The site on this bacterial DUF3782 domain-containing protein posed a mixed chemical problem. An arginine sat among hydrophobic side chains, with lysines and an asparagine nearby, so an antibody had to satisfy charges and hydrogen bonds while covering greasy surface. None of these binders was made or assayed; all structures and binding outcomes were computed.

Target: MNDKNEKEAEIDLLLVNKEYSLAVETKTTLTVEDIKNYIQRLDKLQKYPIRTILNTKLIGAVAGINIESDAGKYAYSQGLFVLKQKGEIVEIANDDKFKPREWEIK

Starting antibody Fv, numbered sequentially along each chain: VH: QVQLQESGAELMKPGASVKLSCKTSGYTFTDYNIEWLKQRPGHGLEWVGEIDPKDGRTKYNEKFKGRATFTADTSSNMAYMQLSSLTTEDSAIYYCARVNTDLGNIDDYWGQGTSVTVSS VL: DIVMTQSPSSLSVSAGEKVTLSCKSSQSLLLFSGDTNMLAWYQQKPGQAPKLLIYGASKRYSGVPDRFTGSGSGTDFTLTISSVQAEDLAVYYCQNYLGVVLTFGAGTKLELK

Folding the sequences together gives this model.
């Protein structure tokens, strides 16, 4: 019974400037349900913002070592960056046609 | 050298309006928001609100909404706060401060403060 | 609004002593689930404007001496001055900057014996 716990979802605010904020949720294994929950948190953040992101367009990203195939497609379809971690390298899985969803924070 | 220089002390009567100024120098005025803070003995510091000098967008603490008005003049690098319908509760030191986005929207430079006294 | 509670309200110590100031918030100041707490400490000397000492709960602002240390997370925060000096006579304020409305504690007045 002494299995390793999977890392809980973590949201980091990695980049803020006068126009954009970037929120990243990191999980060891990324599932469709994780992405749905993350989108709900971004929706709440738009409605009840914190001071750091005021007057910016919020961009969402999800990151994982293991990304279930349907999770990556779902995140893309919802306007999220998908970041795949392979060892010490992080790769953007989105193609050049991807357009991120912008949560406008007033 | 970043500096915010505030206008001089004001002696006012109840019911009047006062306009405080904050002259900025040593940085690009439109790159940083200016916020205003009120300090009364025994009440500590209160946030009045802020202005984005680039486009004039304002945000007010609800406690001051309708009485406080912020403006900015980019040609002179001046921010202003007008406070109307003064009462003795408005007697305080008022600060302007620069908001630094690199520190997560925290006040890195403060003016020296303007004393406002409201008495009959 | 997030309520900030500071203790003690005043403190009298001898030069060279270690002091610890407490600040508690009514809500967590953690930025998401990360390590960053949106809490600042200010020093206000008599007749002067407040000066930023600590941001992010534990990061010293430029020019702040090493004797000032911020610590804590969530709702409980501490400012420690490891060896109080004469120039440290001031009121110390903690400040929430997570919420849209900035809120400050009532301050801790530090006096030297």
């Amino acid at each position: 019974m002494n299995d390793k716990n999977e890392k809980e979802a973590e949201i980091d605010l990695l980049l803020v400037n006068k126009e954009y904020s970037l929120a990243v949720e990191t999980k060891t294994t990324l599932t469709v349900e994780d992405i749905k929950n993350y989108i709900q948190r971004l929706d709440k953040l738009q409605k009840y913002p914190i001071r750091t992101i005021l007057n910016t367009k919020l961009i969402g990203a999800v990151a994982g070592i293991n990304i279930e195939s349907d999770a990556g497609k779902y995140a893309y379809s919802q306007g999220l960056f998908v970041l795949k971690q392979k060892g010490e390298i992080v790769e953007i899985a989105n193609d050049d046609k991807f357009k991120p969803r912008e949560w406008e924070i007033k | 050298q970043v500096q915010l220089q505030e206008s001089g002390a004001e002696l006012m009567k109840p019911g009047a309006s006062v306009k405080l100024s904050c002259k900025t120098s040593g940085y690009t005025f439109t790159d940083y928001n200016i916020e205003w803070l009120k300090q009364r003995p025994g009440h500590g510091l209160e946030w009045v609100g802020e202005i984005d000098p680039k486009d004039g967008r304002t945000k007010y603490n609800e406690k001051f909404k309708g009485r406080a008005t912020f403006t900015a003049d980019t040609s002179s690098n001046m921010a202003y706060m007008q406070l109307s319908s003064l009462t003795t509760e408005d007697s305080a030191i008022y600060y302007c401060a620069r908001v630094n986005t690199d520190l997560g929207n925290i006040d890195d430079y403060w003016g020296q403060g303007t004393s406002v006294t409201v008495s009959s | 609004d997030i309520v900030m509670t500071q203790s003690p309200s005043s403190l009298s110590v001898s030069a060279g002593e270690k002091v610890t100031l407490s600040c508690k918030s009514s809500q967590s100041l953690l930025l998401f689930s990360g390590d960053t707490n949106m809490l600042a400490w200010y020093q206000q000397k008599p007749g002067q404007a407040p000066k930023l000492l600590i941001y992010g709960a534990s990061k010293r602002y430029s020019g702040v001496p090493d004797r000032f240390t911020g610590s804590g997370s969530g709702t409980d925060f501490t400012l420690t001055i490891s060896s109080v000096q004469a120039e440290d006579l001031a009121v110390y304020y903690c400040q929430n900057y997570l919420g849209v409305v900035l809120t400050f504690g009532a301050g801790t007045k530090l006096e030297l014996k």

In the starting model, heavy Glu35 and Glu50 formed salt bridges with target Arg51, which heavy Asn105 and light Leu98 and Leu102 also contacted. Each round modified the incumbent, the best design up to then.

## Round 1: heavy 57

Heavy Arg57→Lys altered a CDR-H2 residue that hydrogen-bonded to target Asn55 and lay against it. The predicted outcome was essentially no change in affinity, and arginine stayed. Lysine found no steady partner, suggesting that this contact contributed little.

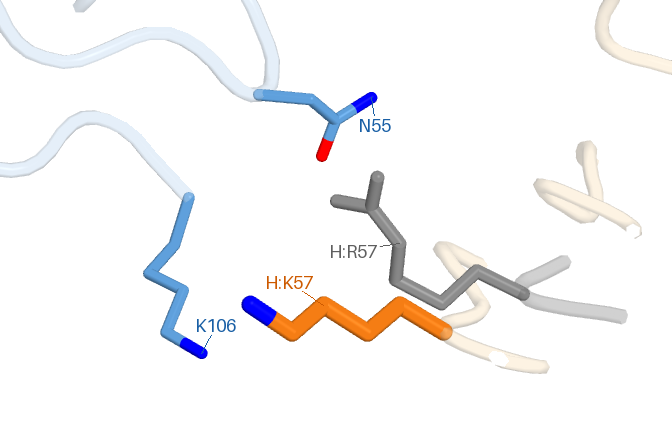
Heavy Arg57→Lys near target Asn55 and Lys106, with the old side chain gray, the new orange and target residues blue. The close-ups each come from a single predicted structure, whose polar contacts are dashed; the text follows the consensus of the predictions, so the two can differ.

## Round 2: light 99

Light Gly99→Arg added a side chain in CDR-L3, where glycine had grazed target Arg51. The variant showed better predicted binding and became the incumbent. Arginine formed salt bridges with target Asp3 and Glu8, while light Val100 gained a backbone hydrogen bond to target Arg51. Both could have helped.

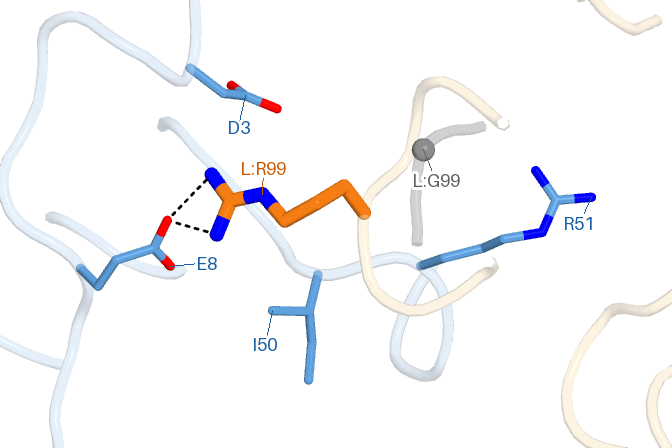
Light Gly99→Arg with target Asp3, Glu8, Ile50 and Arg51.

## Round 3: heavy 105, light 33 and 99

Heavy Asn105→Phe, light Ser33→Ala and light Arg99→Tyr replaced residues that bonded, respectively, to target Arg51, to Asp12, and to Asp3 and Glu8. This sequence was predicted to bind far more loosely and was discarded. No reliable complex emerged; stripping out so much polar chemistry was a plausible cause.

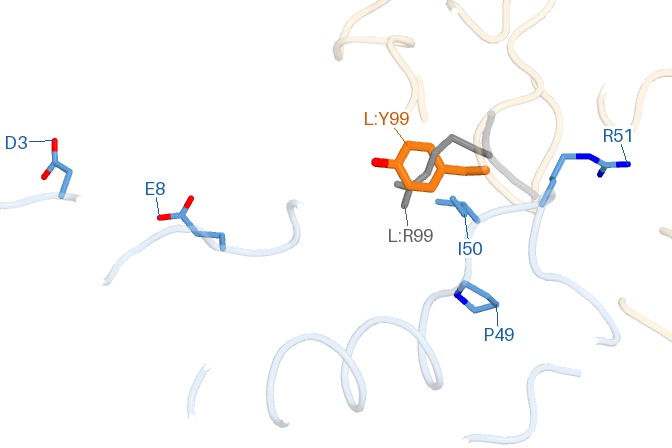
Light Arg99→Tyr with target Asp3, Glu8 and Arg51.

## Round 4: light 32

Light Phe32→Pro changed a CDR-L1 ring resting on target Ile11, Leu13, Leu45 and Ile50. Predicted affinity hardly moved, and phenylalanine stayed. Proline still reached Ile11 and Ile50, and light Ser33 settled against target Leu13 and Leu14, perhaps compensating for the lost ring.

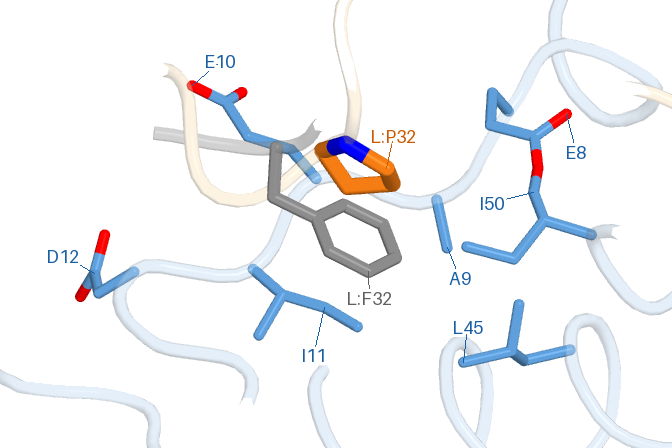
Light Phe32→Pro with target Ile11, Leu45 and Ile50.

## Round 5: heavy 99, light 98 and 102

Heavy Val99→Thr, light Leu98→Gln and light Leu102→Phe all bordered target Arg51. Val99 brushed it, Leu98 bonded to it backbone to backbone, and Leu102 leaned on it. The variant showed much poorer predicted binding and was dropped. It could not be placed with confidence, possibly because added polarity and bulk disturbed the arginine's pocket.

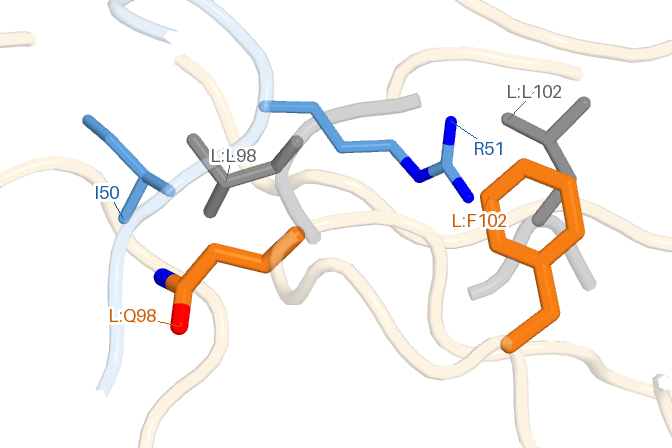
Light Leu98→Gln and Leu102→Phe with target Ile50 and Arg51.

## Round 6: heavy 52 and 99, light 33

Heavy Asp52→Asn, heavy Val99→Ala and light Ser33→Gly came together. Asp52 had lost its initial salt bridge to target Lys18, Val99 skimmed target Arg51, and Ser33 hydrogen-bonded to target Asp12. The sequence bound more tightly in the model and became the incumbent.

Heavy Asn52 and Asn33 now hydrogen-bonded to target Asn55, heavy Asp31 paired with target Lys18, and light Met38 met target Thr52. The new alanine and glycine made no steady contact. An amide can both donate and accept hydrogen bonds, which may have suited Asn55, but no replacement was tested alone.

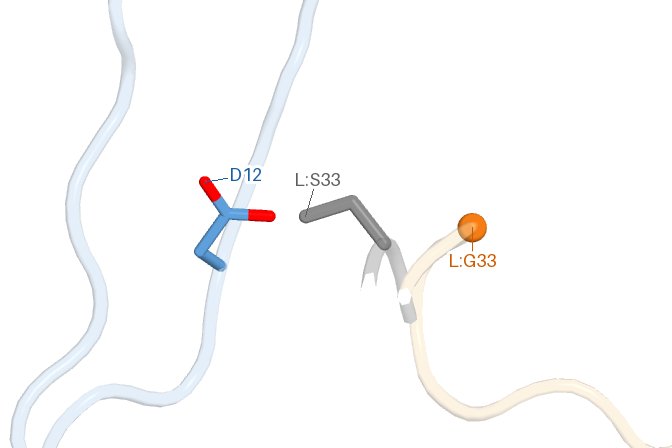
Light Ser33→Gly with target Asp12.

## Round 7: heavy 32 and 101, light 100

Heavy Tyr32→Ala and Thr101→Val changed residues at the fringe of target Lys18, while light Val100→Ser changed one covering target Pro49 and Leu54. The prediction was a loss of affinity, so the incumbent stood. Val101 reached Lys18, but heavy Asp31 lost its salt bridge there. Serine kept the backbone bond to target Arg51 while giving up the hydrophobic cover, a likely cost.

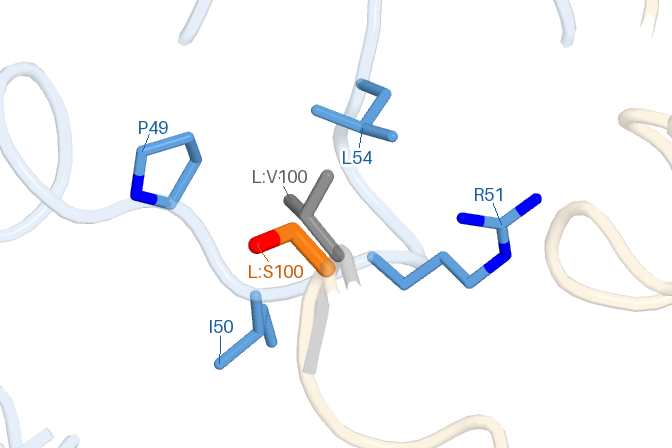
Light Val100→Ser with target Pro49, Arg51 and Leu54.

## Round 8: heavy 101

Heavy Thr101→Pro altered the CDR-H3 residue that only grazed target Lys18. The variant showed better modelled binding and took over as incumbent. Proline nestled against the lysine, and light Leu31 gained contact with target Thr52. The ring probably suited lysine's aliphatic stem and may also have stiffened the loop.

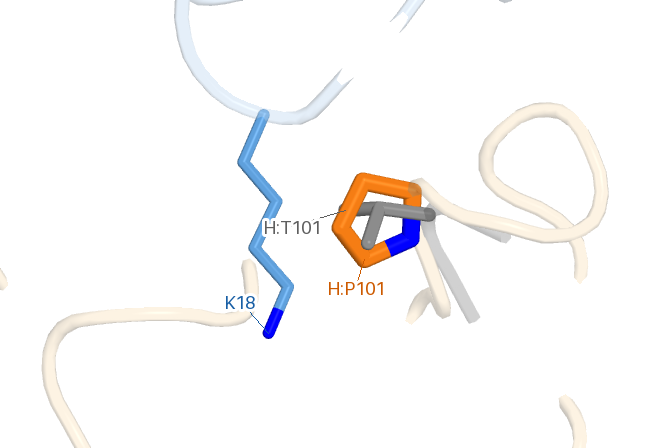
Heavy Thr101→Pro with target Lys18.

## Round 9: light 39

Light Leu39→Val shortened a CDR-L1 residue with no steady target contact. The sequence was predicted to bind about as tightly and was not kept. Valine was equally uninvolved, and nearby light Leu31 merely exchanged target Leu13 for Leu14.

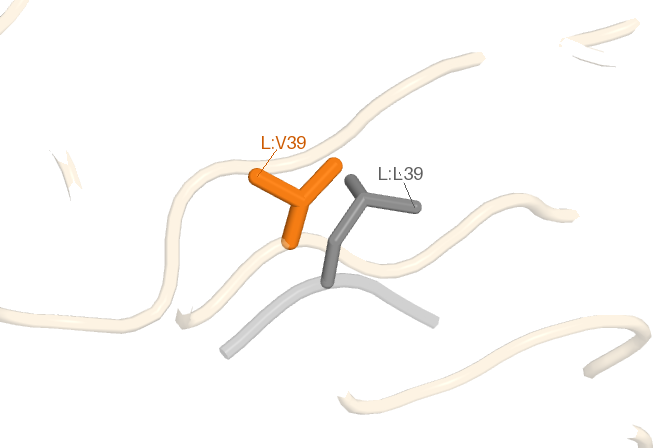
Light Leu39→Val, with no target residue close enough to draw.

## Round 10: heavy 107

Heavy Asp107→Val removed a CDR-H3 charge that had no lasting partner on the target. No real change in affinity was predicted, and aspartate stayed. Valine made no steady contact either, which probably explained the indifference.

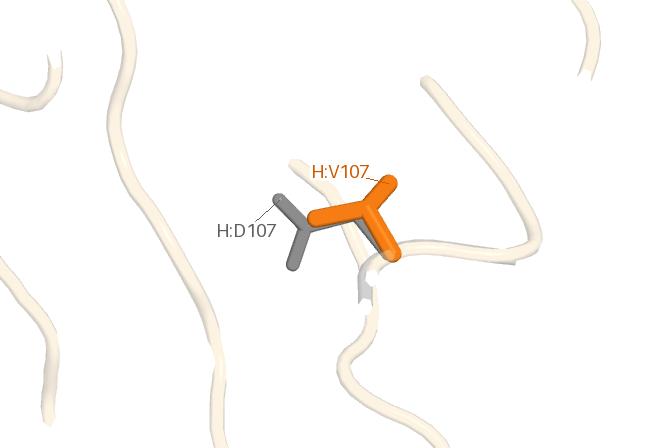
Heavy Asp107→Val, with no target residue within drawing range.

## Round 11: heavy 59

Heavy Lys59→Leu replaced a CDR-H2 side chain that hydrogen-bonded to the backbone of Lys106, the last target residue. The variant showed far poorer predicted binding and was rejected. Leucine lay against target Leu54 but could not donate that bond. Lysine's long reach and positive tip apparently mattered more than the hydrophobic contact.

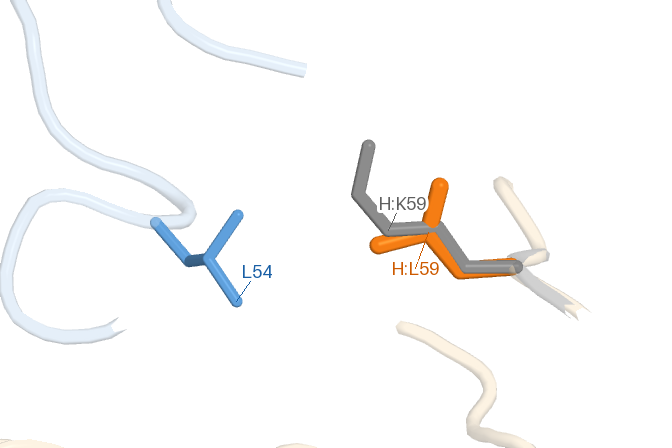
Heavy Lys59→Leu with target Leu54, the old binder superposed on the new pose.

## Round 12: heavy 101, light 97 and 102

Heavy Pro101→Ser changed the residue against target Lys18, while light Tyr97→Leu and Leu102→Ser changed residues grazing and pressing on target Arg51, respectively. The sequence bound much more loosely in the model and was set aside. Leu97 moved against Arg51, but both serines made only glancing contact, and heavy Glu50 lost its salt bridge to that arginine. A slackened pocket was one likely explanation.

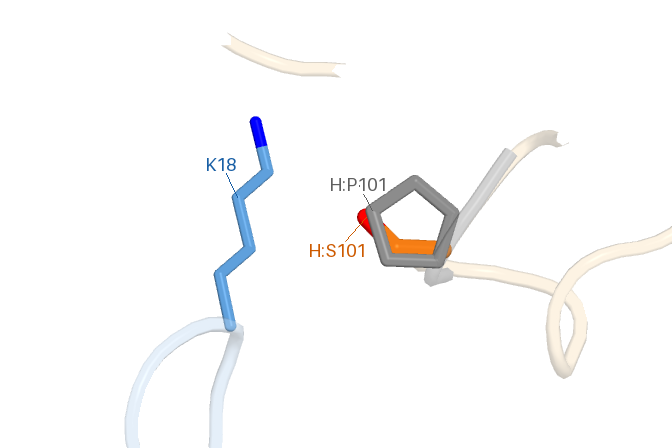
Heavy Pro101→Ser with target Lys18.

## Round 13: heavy 101, light 32 and 97

Heavy Pro101→Asp, light Phe32→Leu and light Tyr97→Ile replaced residues touching, respectively, target Lys18, Ile11 and Leu45, and the edge of Arg51. A large loss of affinity was predicted, leaving the incumbent in place. Aspartate made no steady contact with Lys18 despite their opposite charges, and Leu32 traded Ile11 for target Ile50. The pose shifted and heavy Asn33 and Asn52 released target Asn55, which may have accounted for part of the loss.

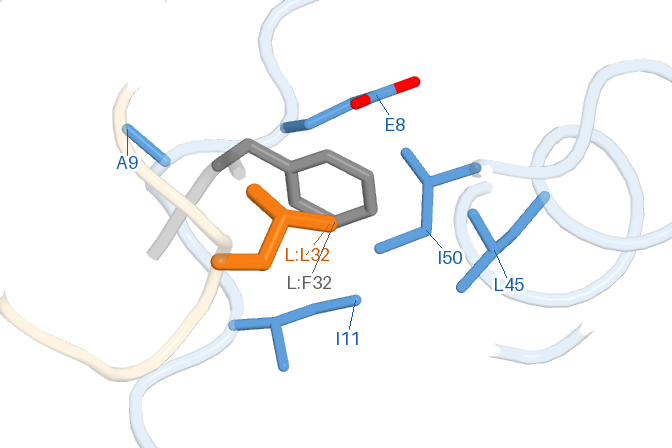
Light Phe32→Leu with target Ile11, Leu45 and Ile50.

## Round 14: light 97, 99 and 100

Light Tyr97→Leu, Arg99→Lys and Val100→Thr reworked CDR-L3. Tyr97 skimmed target Arg51, Arg99 by now only brushed target Met1 and Arg51, and Val100 covered target Pro49 and Leu54 while bonding to Arg51 through its backbone. The variant showed much poorer computed binding and was dropped.

Threonine hydrogen-bonded to the Pro49 backbone but lost valine's contacts, and Leu97 and Lys99 remained peripheral. As in round 7, a hydroxyl seemed ill suited to this patch, although Tyr97 had also been replaced in the two preceding losses.

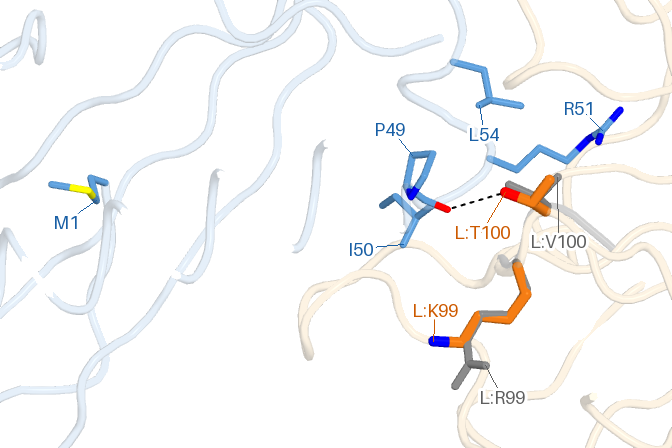
Light Val100→Thr and Arg99→Lys with target Met1, Pro49, Arg51 and Leu54.

## Round 15: light 34

Light Gly34→Arg put a long side chain at a CDR-L1 position without steady contact. The sequence bound with much the same predicted tightness, so glycine stayed. Arginine lay along target Leu14 and bonded to its backbone, but light Leu31 let go of target Leu13, perhaps cancelling any benefit.

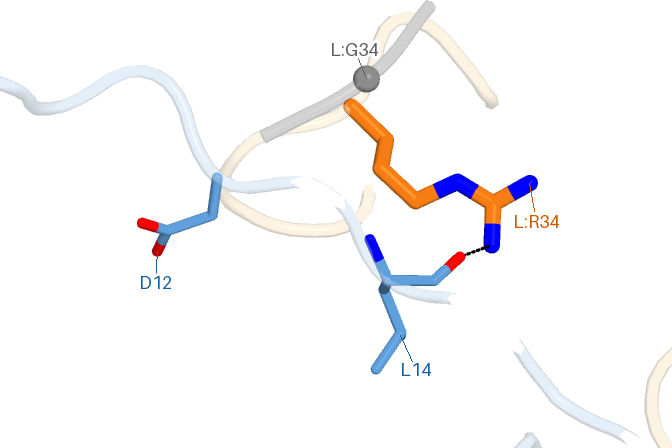
Light Gly34→Arg with target Asp12 and Leu14.

## Round 16: heavy 52 and 105, light 102

Heavy Asn52→Ser changed a partner of target Asn55, while heavy Asn105→Gln and light Leu102→Gln changed partners of target Arg51. Predicted affinity fell, and the incumbent stood. Serine no longer bonded to Asn55. Both glutamines still touched Arg51, but Gln105 lost asparagine's bond to that residue's backbone, suggesting that side-chain length mattered at these polar contacts.

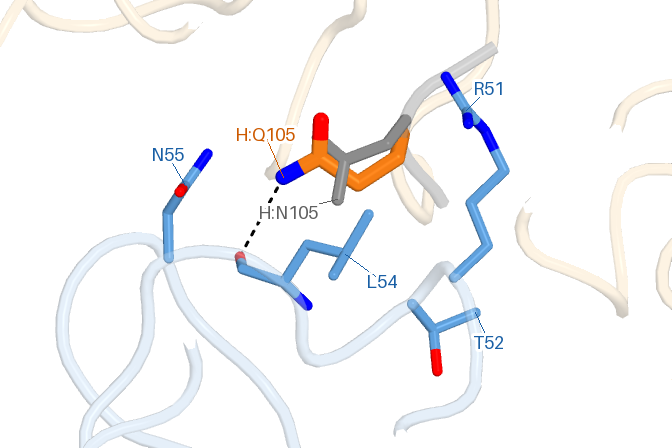
Heavy Asn105→Gln with target Arg51, Thr52 and Asn55.

## Round 17: heavy 34 and 104, light 32

Heavy Ile34→Met, heavy Gly104→Tyr and light Phe32→Tyr were combined. Ile34 had no steady contact, Gly104 grazed target Arg51 and Thr52, and Phe32 rested on target Ile11 and Leu45. The variant showed poorer predicted binding and was not kept. Tyr104 lay against Thr52, and Tyr32 additionally reached target Leu14 and Ile50, so the contacts did not explain the loss.

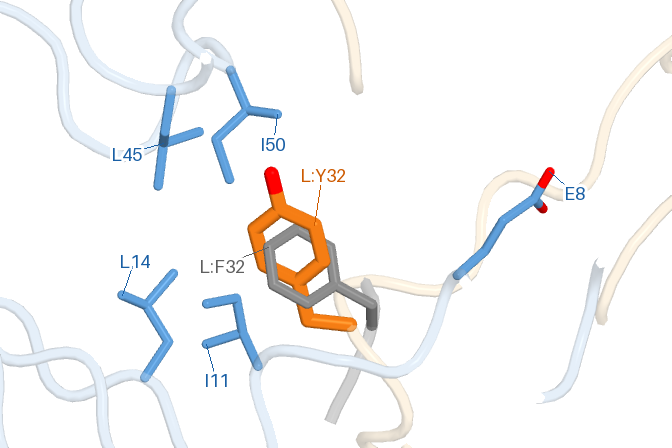
Light Phe32→Tyr with target Ile11, Leu14, Leu45 and Ile50.

## What the predictions favored

The best design came from round 8 and carried heavy Asp52→Asn, Val99→Ala and Thr101→Pro with light Ser33→Gly and Gly99→Arg. It was predicted to bind far better than the start, with moderate confidence in the modelled interface.

Final sequence: VH: QVQLQESGAELMKPGASVKLSCKTSGYTFTDYNIEWLKQRPGHGLEWVGEINPKDGRTKYNEKFKGRATFTADTSSNMAYMQLSSLTTEDSAIYYCARANPDLGNIDDYWGQGTSVTVSS VL: DIVMTQSPSSLSVSAGEKVTLSCKSSQSLLLFGGDTNMLAWYQQKPGQAPKLLIYGASKRYSGVPDRFTGSGSGTDFTLTISSVQAEDLAVYYCQNYLRVVLTFGAGTKLELK

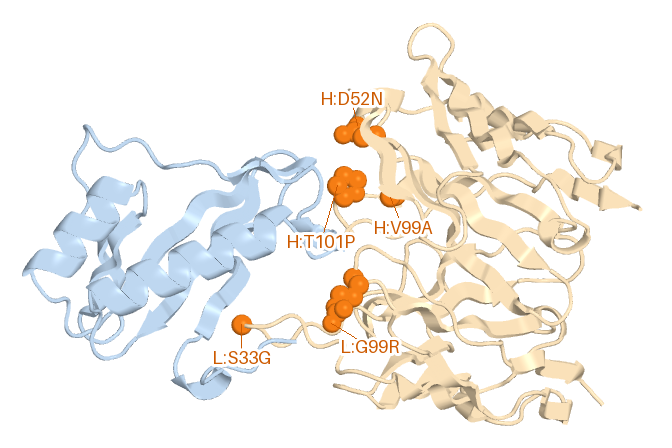
The final complex, target pale blue and binder pale orange, with side chains that differ from the start as orange spheres.

The predictions favored enclosing target Arg51 with acids at heavy 35 and 50, asparagine at heavy 105, leucine at light 102, and backbone bonds from light 98 and 100. Target Asn55 was served by asparagines at heavy 33 and 52. In single replacements, lysine was strongly preferred to leucine at heavy 59, proline to threonine at heavy 101, and arginine to glycine at light 99, although that arginine's salt bridges did not persist.

Hydrophobic cover came from light Val100 over target Pro49 and Leu54, and from light Leu31 and Phe32 over target Ile11, Leu13, Leu45 and Ile50, with proline tolerated at light 32. The models argued against polar residues at light 100 and 102, against replacing light Tyr97 or heavy Asn105, and against serine or aspartate at heavy 101, though these warnings all rested on combined replacements. Extra contact alone did not ensure a predicted gain.